Engineer: What surface of the target does the binder cover? The target is dTDP-4-dehydrorhamnose 3,5-epimerase from Candidatus Pelagibacterales, and the binder is a 69-residue minibinder.

Target sequence: MKIYKTKLKDLLIIKQKNNIDRRGSLREIFNKKVFGSNKFVFEYCTTSKKNALRGFHFQKKFQQAKYVSVLKGKILDVVVDLRKNSKTFGKCFKIILSDKNATSLFIPEGFGHAYYSFDKINIVYYKLSNYYKPKFEGGINVNDRHINIRWPKKNFTLSKKDRKLKSFTEFCKSQKSL

Starting binder: MNKEKVKKALKNYTIEELEYLLEDLEADDDNVFYIVFDGDAGEIEKYLEDPDNLKQLIELVKEAIKEKQ

Here is the predicted structure of the unmutated complex.
Amino acid sequence: MKIYKTKLKDLLIIKQKNNIDRRGSLREIFNKKVFGSNKFVFEYCTTSKKNALRGFHFQKKFQQAKYVSVLKGKILDVVVDLRKNSKTFGKCFKIILSDKNATSLFIPEGFGHAYYSFDKINIVYYKLSNYYKPKFEGGINVNDRHINIRWPKKNFTLSKKDRKLKSFTEFCKSQKSL
Amino acid sequence: MNKEKVKKALKNYTIEELEYLLEDLEADDDNVFYIVFDGDAGEIEKYLEDPDNLKQLIELVKEAIKEKQ
């Protein structure tokens, strides 16, 4: 696997090799020997239907770095830099991740994370640097006019909780940064 | 950045993805959409700092859309 830097400090693109034969495919999603020192302590996956959108999510305390991989399907992964004193505060990064492009995204602590689901079935796998702490959940509305993401569809499916997330302006007034 | 590398990478995109990329490249905003290709992501970022290179990429994406229609 190969690791590429981005303009957003410590946000990394990880490209994997798909080994394909007539039985299917095999790829190494994560290799600590190559990726280096990072303490992932918690893992989960999501299954999302076509047009499902999740986010923007972050954890206010016990912040989570996220290693995001698509086991099956295709997503538009979108992150926003919310880090204290970041030169790129409020900047967004967008990438298509899929099982076919064999690409993962490493999202450092202090980012908001969202994804839109293209395929009928999308399985997204996470390695996280901190345990889930529901009382410290936070987020930003995906329709926020300052962040202003152009999603592939306007009629996407959100959870009730994600529909009620605060604006970027409200986030900046209440806590300024992560 | 090699024009042929970009063309090769764009072949791996669907027409829907290329149309989305085209809209993003033509948008008047600071958001960044990355093309997944064989190479350093910093190469494409440096390439796109030149407005003439951005225009060239837009034309390559339009060509890729046309070839898939």
């Amino acid at each position: 696997m190969k690791i590429y830097k981005t303009k957003l400090k410590d946000l990394l693109i990880i490209k994997q090799k798909n080994n394909i034969d007539r039985r299917g495919s095999l790829r190494e999603i994560f290799n600590k020997k190559v990726f280096g020192s990072n303490k992932f302590v918690f893992e989960y996956c999501t299954t999302s239907k076509k047009n499902a959108l999740r986010g923007f999510h972050f954890q206010k305390k016990f912040q989570q770095a996220k290693y995001v991989s698509v086991l099956k399907g295709k997503i538009l992964d979108v992150v926003v830099d919310l880090r204290k004193n970041s030169k790129t505060f409020g900047k967004c990064f967008k990438i298509i991740l899929s099982d076919k492009n064999a690409t993962s995204l490493f999202i450092p602590e202090g980012f908001g994370h969202a994804y839109y689901s293209f395929d009928k079935i999308n399985i997204v796998y996470y390695k996280l640097s901190n345990y889930y702490k529901p009382k410290f959940e936070g987020g930003i509305n995906v329709n926020d006019r300052h962040i202003n993401i152009r999603w592939p569809k306007k009629n996407f499916t959100l959870s009730k909780k994600d529909r009620k997330l605060k604006s970027f302006t409200e986030f900046c007034k209440s806590q300024k940064s992560l | 950045m090699n024009k042929e590398k970009v063309k090769k990478a764009l072949k791996n995109y669907t027409i829907e993805e290329l149309e989305y990329l085209l809209e993003d490249l033509e948008a008047d905003d600071d958001n960044v959409f990355y093309i997944v290709f064989d190479g350093d992501a910093g190469e494409i970022e440096k390439y796109l700092e030149d407005p003439d290179n951005l225009k060239q990429l837009i034309e390559l994406v339009k060509e890729a859309i046309k070839e898939k229609q």

Analyst: It covers strands and loops where the target's hydrophobic Leu76, Phe93 and Ile96 lie among basic residues, including Lys15, Lys74, Lys94 and Arg150. Every structure and effect here is computed, not measured.

Engineer: I'm thinking about D24Y for the binder. Worth it?

Analyst: Probably not; binding is predicted to fall. Asp24, in the binder's second helix, forms salt bridges with the target's Lys94 and Arg150. Tyrosine removes that charge and adds bulk, which may explain why the variant cannot be placed reliably.

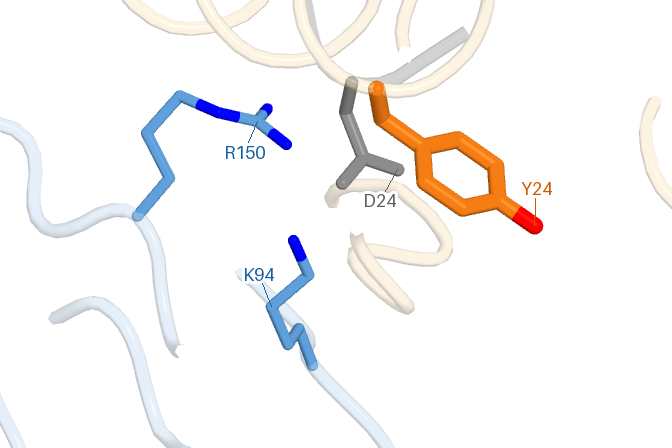
D24Y overlaid on the earlier pose near Lys94 and Arg150, with the old side chain gray, the new one orange and target residues blue. These views use one predicted model apiece and draw its polar contacts as dashes; a bond that most other predictions lack is treated as absent in the text.

Engineer: Does V36F raise binding?

Analyst: It doesn't; predicted binding drops. The binder's loop residue Val36 has no consistent target contact, and phenylalanine leaves the pose uncertain. The ring may be too large, but the contacts don't establish that.

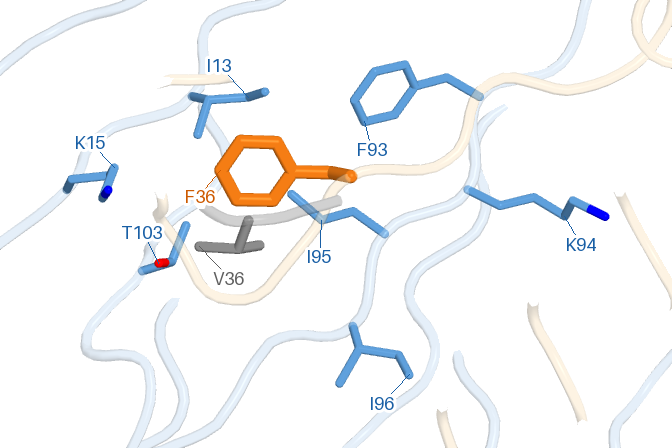
V36F overlaid on the earlier pose, near the target's Ile13, Lys15 and Ile95.

Engineer: Would swapping the best design so far for the D24E variant improve our hit?

Analyst: Yes, a large predicted improvement. Glutamate keeps both salt bridges and also rests against the target's Arg150, so the same charge with longer reach seems to fit better. Binder Val32 gains a backbone hydrogen bond with target Cys92, though binder Asp38 loses its salt bridge to Lys15. D24E carries forward.

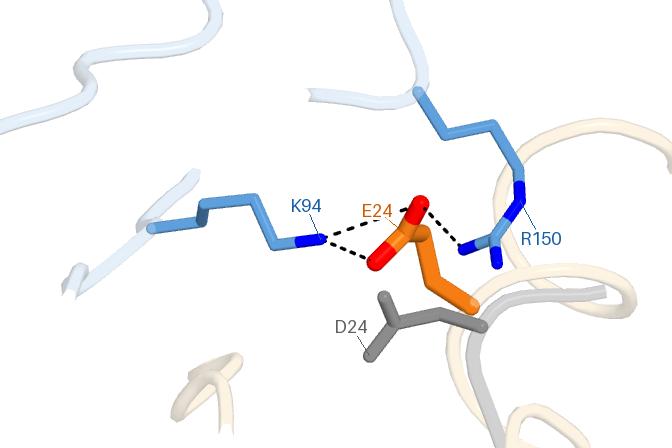
D24E with the target's Lys94 and Arg150.

Engineer: How do N31D, G39A and A41P together affect affinity?

Analyst: Predicted affinity decreases. Binder loop residue 31 trades a hydrogen bond to the target's Cys92 backbone for a salt bridge with Lys94. Ala39 gains a backbone hydrogen bond to target Lys15, while Pro41, in the third helix, touches Tyr4 and Ile13 instead of Tyr4 and Lys15. Binder Val36 loses contact with Lys15 and Asn101. No single mutation can be blamed.

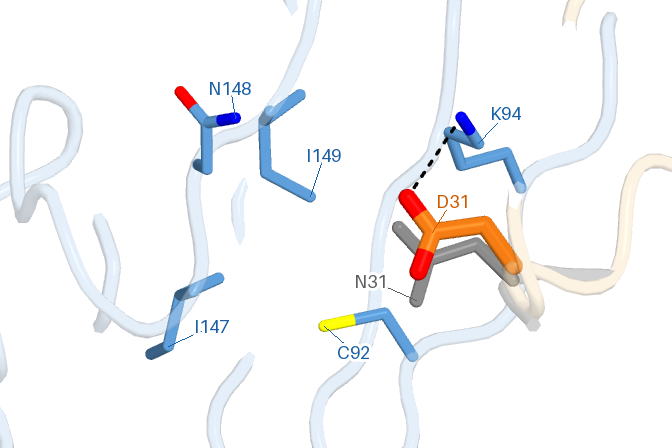
N31D near the target's Cys92, Lys94 and Asn148.

Engineer: Do N31D, I35N and A41P hurt or help?

Analyst: They hurt predicted binding. The pose shifts, and Asp31 pairs with the target's Lys7. Ile35, a binder loop residue without stable contacts, becomes an asparagine that hydrogen-bonds to target Thr103 and the Ile96 backbone. Binder Val32 loses its backbone bond to Cys92, a possible cost.

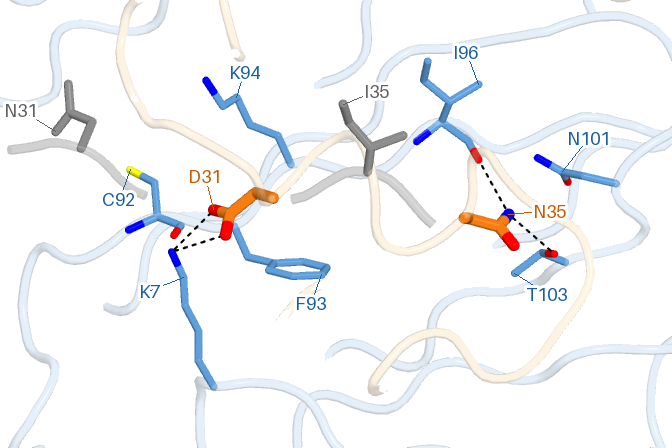
N31D and I35N near the target's Lys7, Lys94 and Thr103, with the old binder overlaid on the new pose.

Engineer: Is combining N31D, I35N and G39A worth it?

Analyst: Probably not; a steep fall in binding is predicted. Binder Asn31 had bonded to target Cys92, and Gly39 had grazed Lys15. The variant has no dependable pose, so there are no new contacts to explain the fall.

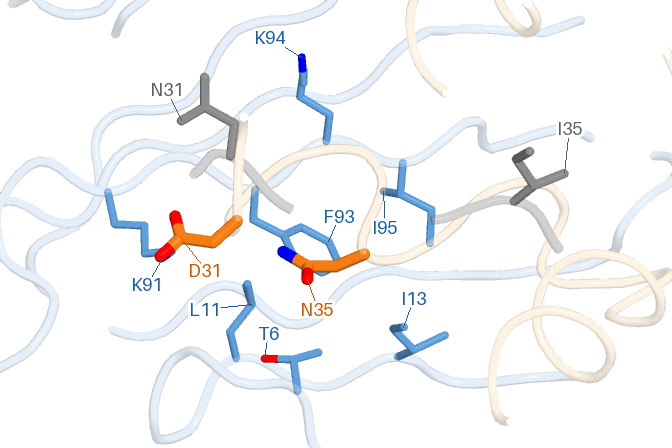
N31D and I35N overlaid on the earlier pose, near the target's Phe93, Lys94 and Ile95.

Engineer: Do E17A, N31D and A41P raise binding?

Analyst: They do, greatly, in the prediction. Glu17, in the binder's second helix, paired with target Lys74 but sat near the negative Asp119. Alanine gives up the salt bridge and the likely repulsion while still touching Lys74 and Phe118. Asp31 pairs with target Lys94, Pro41 adds contact with Ile13, and binder Glu16 gains a salt bridge to Lys50. N31D and A41P also appeared in weaker candidates, which points toward E17A without isolating it. All three join D24E in the best design so far.

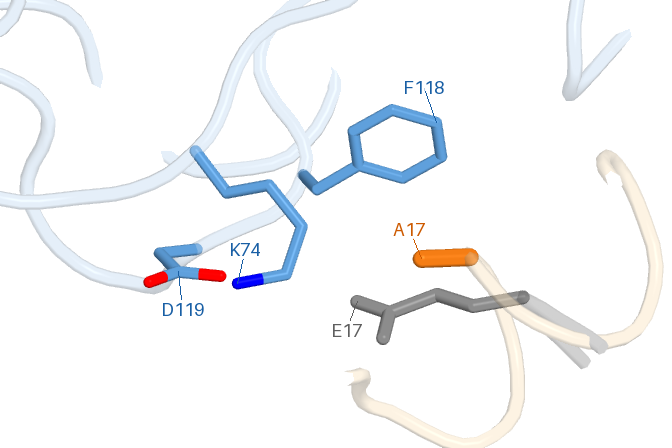
E17A with the target's Lys74, Phe118 and Asp119.

Engineer: Would switching to a variant with T14S, I35N and E43D improve our hit?

Analyst: No, a large predicted setback. Binder position 14 only brushes the target with either side chain, and 43 has no lasting contact. Asn35 bonds to the target's Ile96 backbone, but binder Tyr20 stops resting on Arg150 and Asp31 loses its Lys94 salt bridge. Those losses may outweigh the gain.

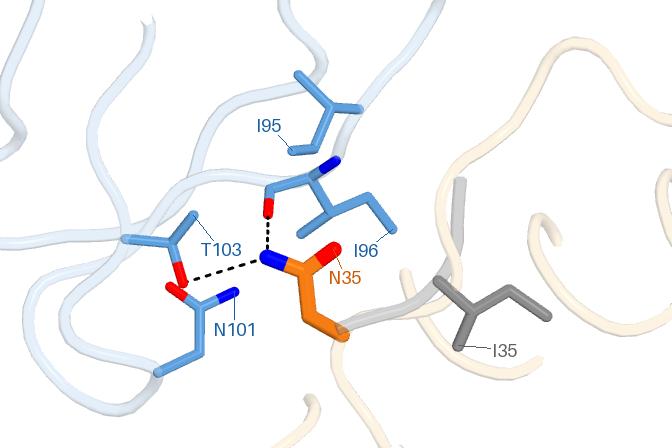
I35N near the target's Ile95, Ile96 and Asn101.

Engineer: Evaluate the effect of E16I on affinity.

Analyst: Predicted affinity decreases sharply. Glu16, in the binder's second helix, forms a salt bridge with target Lys50. Isoleucine lies against Phe118 and Lys153 instead, and that nonpolar contact apparently cannot replace the charge pair.

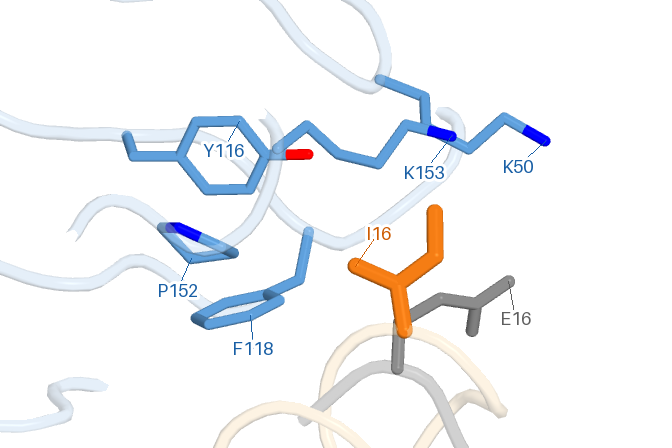
E16I with the target's Lys50, Phe118 and Lys153.

Engineer: Does I35N alone hurt or help?

Analyst: It hurts predicted binding badly. Asparagine adds a hydrogen bond to the target's Ile96 backbone, where isoleucine had no stable contact. However, the target's Arg150 loses its packing with binder Tyr20 and its salt bridge with Asp29, which now pairs with Lys94. The new bond may come at the expense of the wider fit.

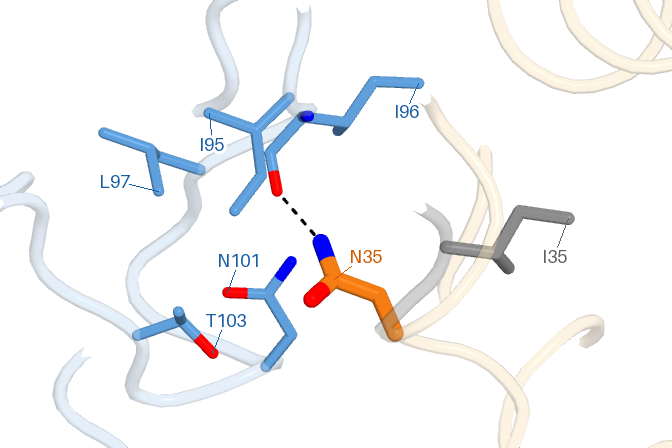
I35N near the target's Ile96, Asn101 and Thr103.

Engineer: What about G39A alone? Worth it?

Analyst: Probably not; binding is predicted to fall substantially. The binder's Gly39 now makes a backbone hydrogen bond to target Lys15, which alanine merely grazes. Binder Val32 also loses its backbone bond to Lys94. Glycine's flexibility may suit this loop, although alanine did bond to Lys15 in an earlier combination.

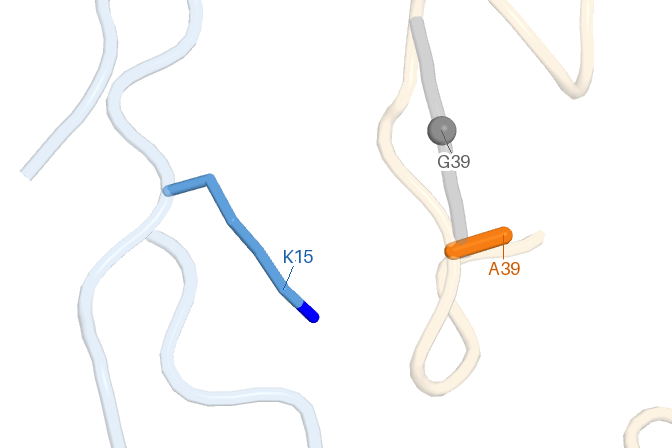
G39A beside the target's Lys15.

Engineer: Do N2T, I35N and L48K together raise binding?

Analyst: They don't; predicted binding is about flat. Binder positions 2 and 48 make no consistent contact before or after. Asn35 again bonds to target Ile96, and binder Asn12 and Tyr13 gain contacts with Asn101, perhaps offsetting Tyr20's lost hold on Arg150 and Trp151. The best design so far stays.

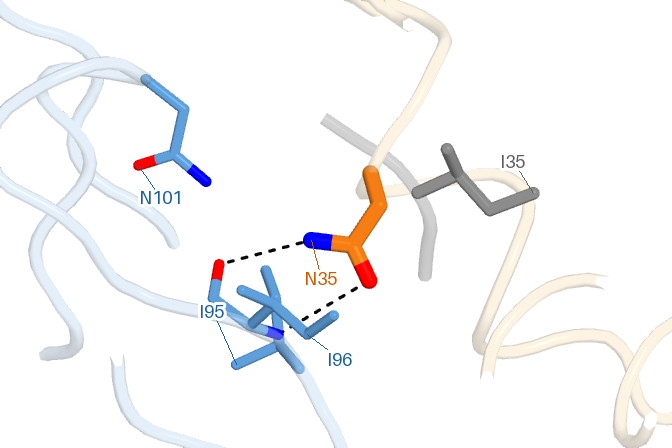
I35N with the target's Ile95, Ile96 and Asn101.

Engineer: Would switching to N2T alone improve our hit?

Analyst: No, a predicted setback. Neither asparagine nor threonine engages the target from this loop near the binder's N-terminus. Binder Val32 loses contact with target Lys91, but the link to the mutation is unclear.

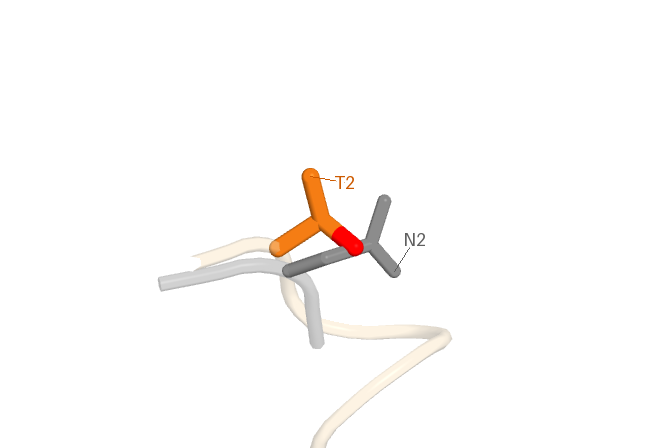
N2T, with no target residue close enough to draw.

Engineer: How does L48K alone affect affinity?

Analyst: Predicted affinity decreases greatly. Neither side chain holds the target from this spot in the binder's third helix, yet binder Tyr34 loses its hydrogen bond to the target's Lys7 backbone. Replacing a hydrophobic residue with a charged one might disturb the fold, though that leaves the flat result with N2T and I35N unexplained.

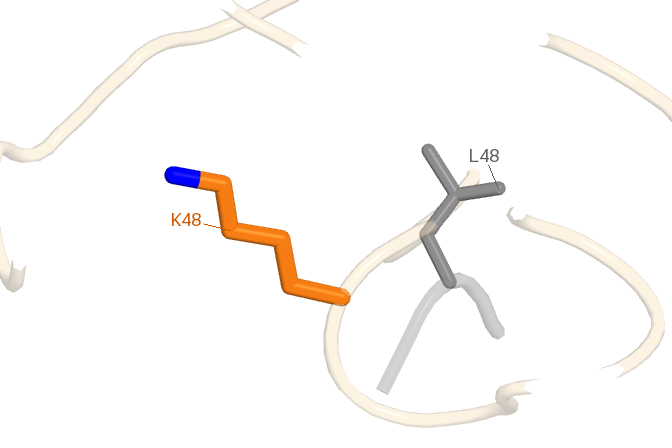
L48K, with no target residue near enough to show.

Engineer: Do N2T, G39A and L48K together hurt or help?

Analyst: They hurt considerably, by prediction. Thr2 and Lys48 still lack contacts, and the pose shifts. Ala39 loses the bond to target Lys15 and only skims Asn101 and Thr103, while binder Glu16 parts from Lys50. Each mutation was also unfavorable alone.

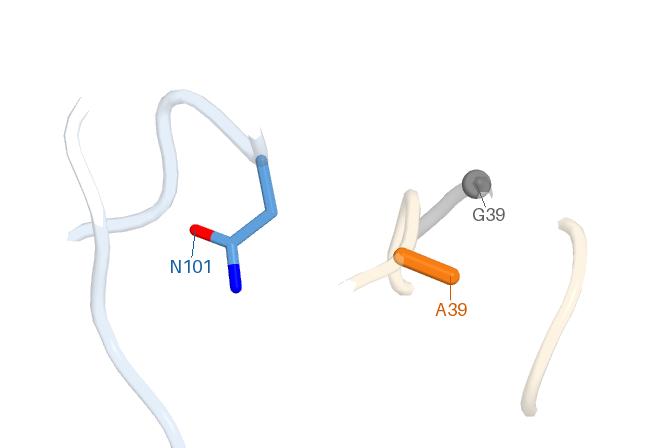
G39A near the target's Asn101, with the old binder overlaid on the new pose.

Engineer: Are T14S, I35N and G39A worth making together?

Analyst: Probably not; a large loss of binding is expected. Ser14 remains marginal, and Asn35 hydrogen-bonds to target Thr103. Ala39 loses the Lys15 bond, and binder Tyr20 and Asp29 lose contacts with Arg150, echoing the separate G39A and I35N candidates.

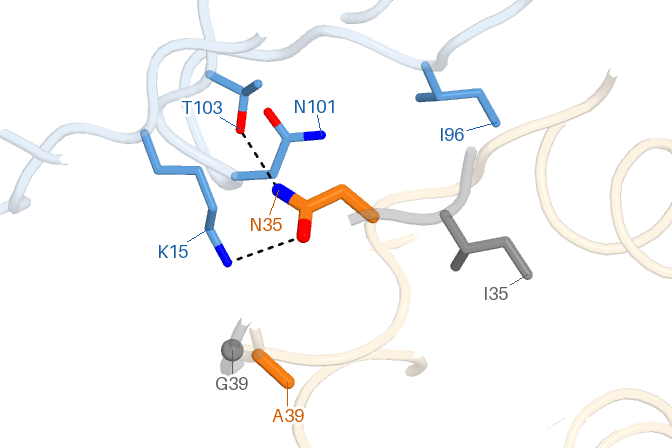
I35N and G39A near the target's Lys15, Asn101 and Thr103.

Engineer: Which design is best overall?

Analyst: The one carrying E17A, D24E, N31D and A41P. It has a confident modelled interface and is predicted to bind far better than the start.

Final binder: MNKEKVKKALKNYTIEALEYLLEELEADDDDVFYIVFDGDPGEIEKYLEDPDNLKQLIELVKEAIKEKQ

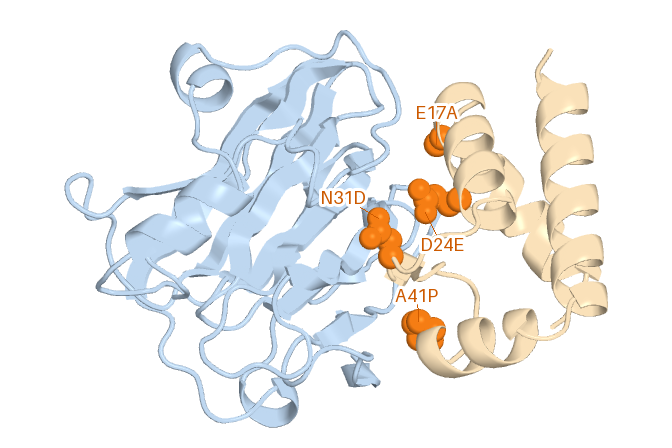
The final complex, with the target pale blue, the binder pale orange and the changed side chains as orange spheres.

Engineer: What does this target want from a binder?

Analyst: The predictions favor acidic side chains facing its basic ones: binder Glu16 at Lys50, Glu24 at Lys94 and Arg150, Asp29 at Arg150 and Asp31 at Lys94. Position 17, near the target's Asp119, seems to suit a small neutral residue, though Ala17, Asp31 and Pro41 succeeded only as a group.

The binder's aromatic Tyr20 lies against the target's Leu76, Phe118 and Arg150 through Pro152. Its strand from Val32 to Tyr34 makes backbone bonds with Cys92 and Lys94 and sets hydrophobic side chains against Phe93 and Ile96. Its Gly39 bonds to Lys15, and Pro41 rests on Tyr4 and Ile13.

The predictions disfavor isoleucine at binder position 16, tyrosine at 24, phenylalanine at 36 and alanine at 39. They also favor keeping Asn2, Ile35 and Leu48, since changing any one alone lowers predicted binding even though none steadily touches the target.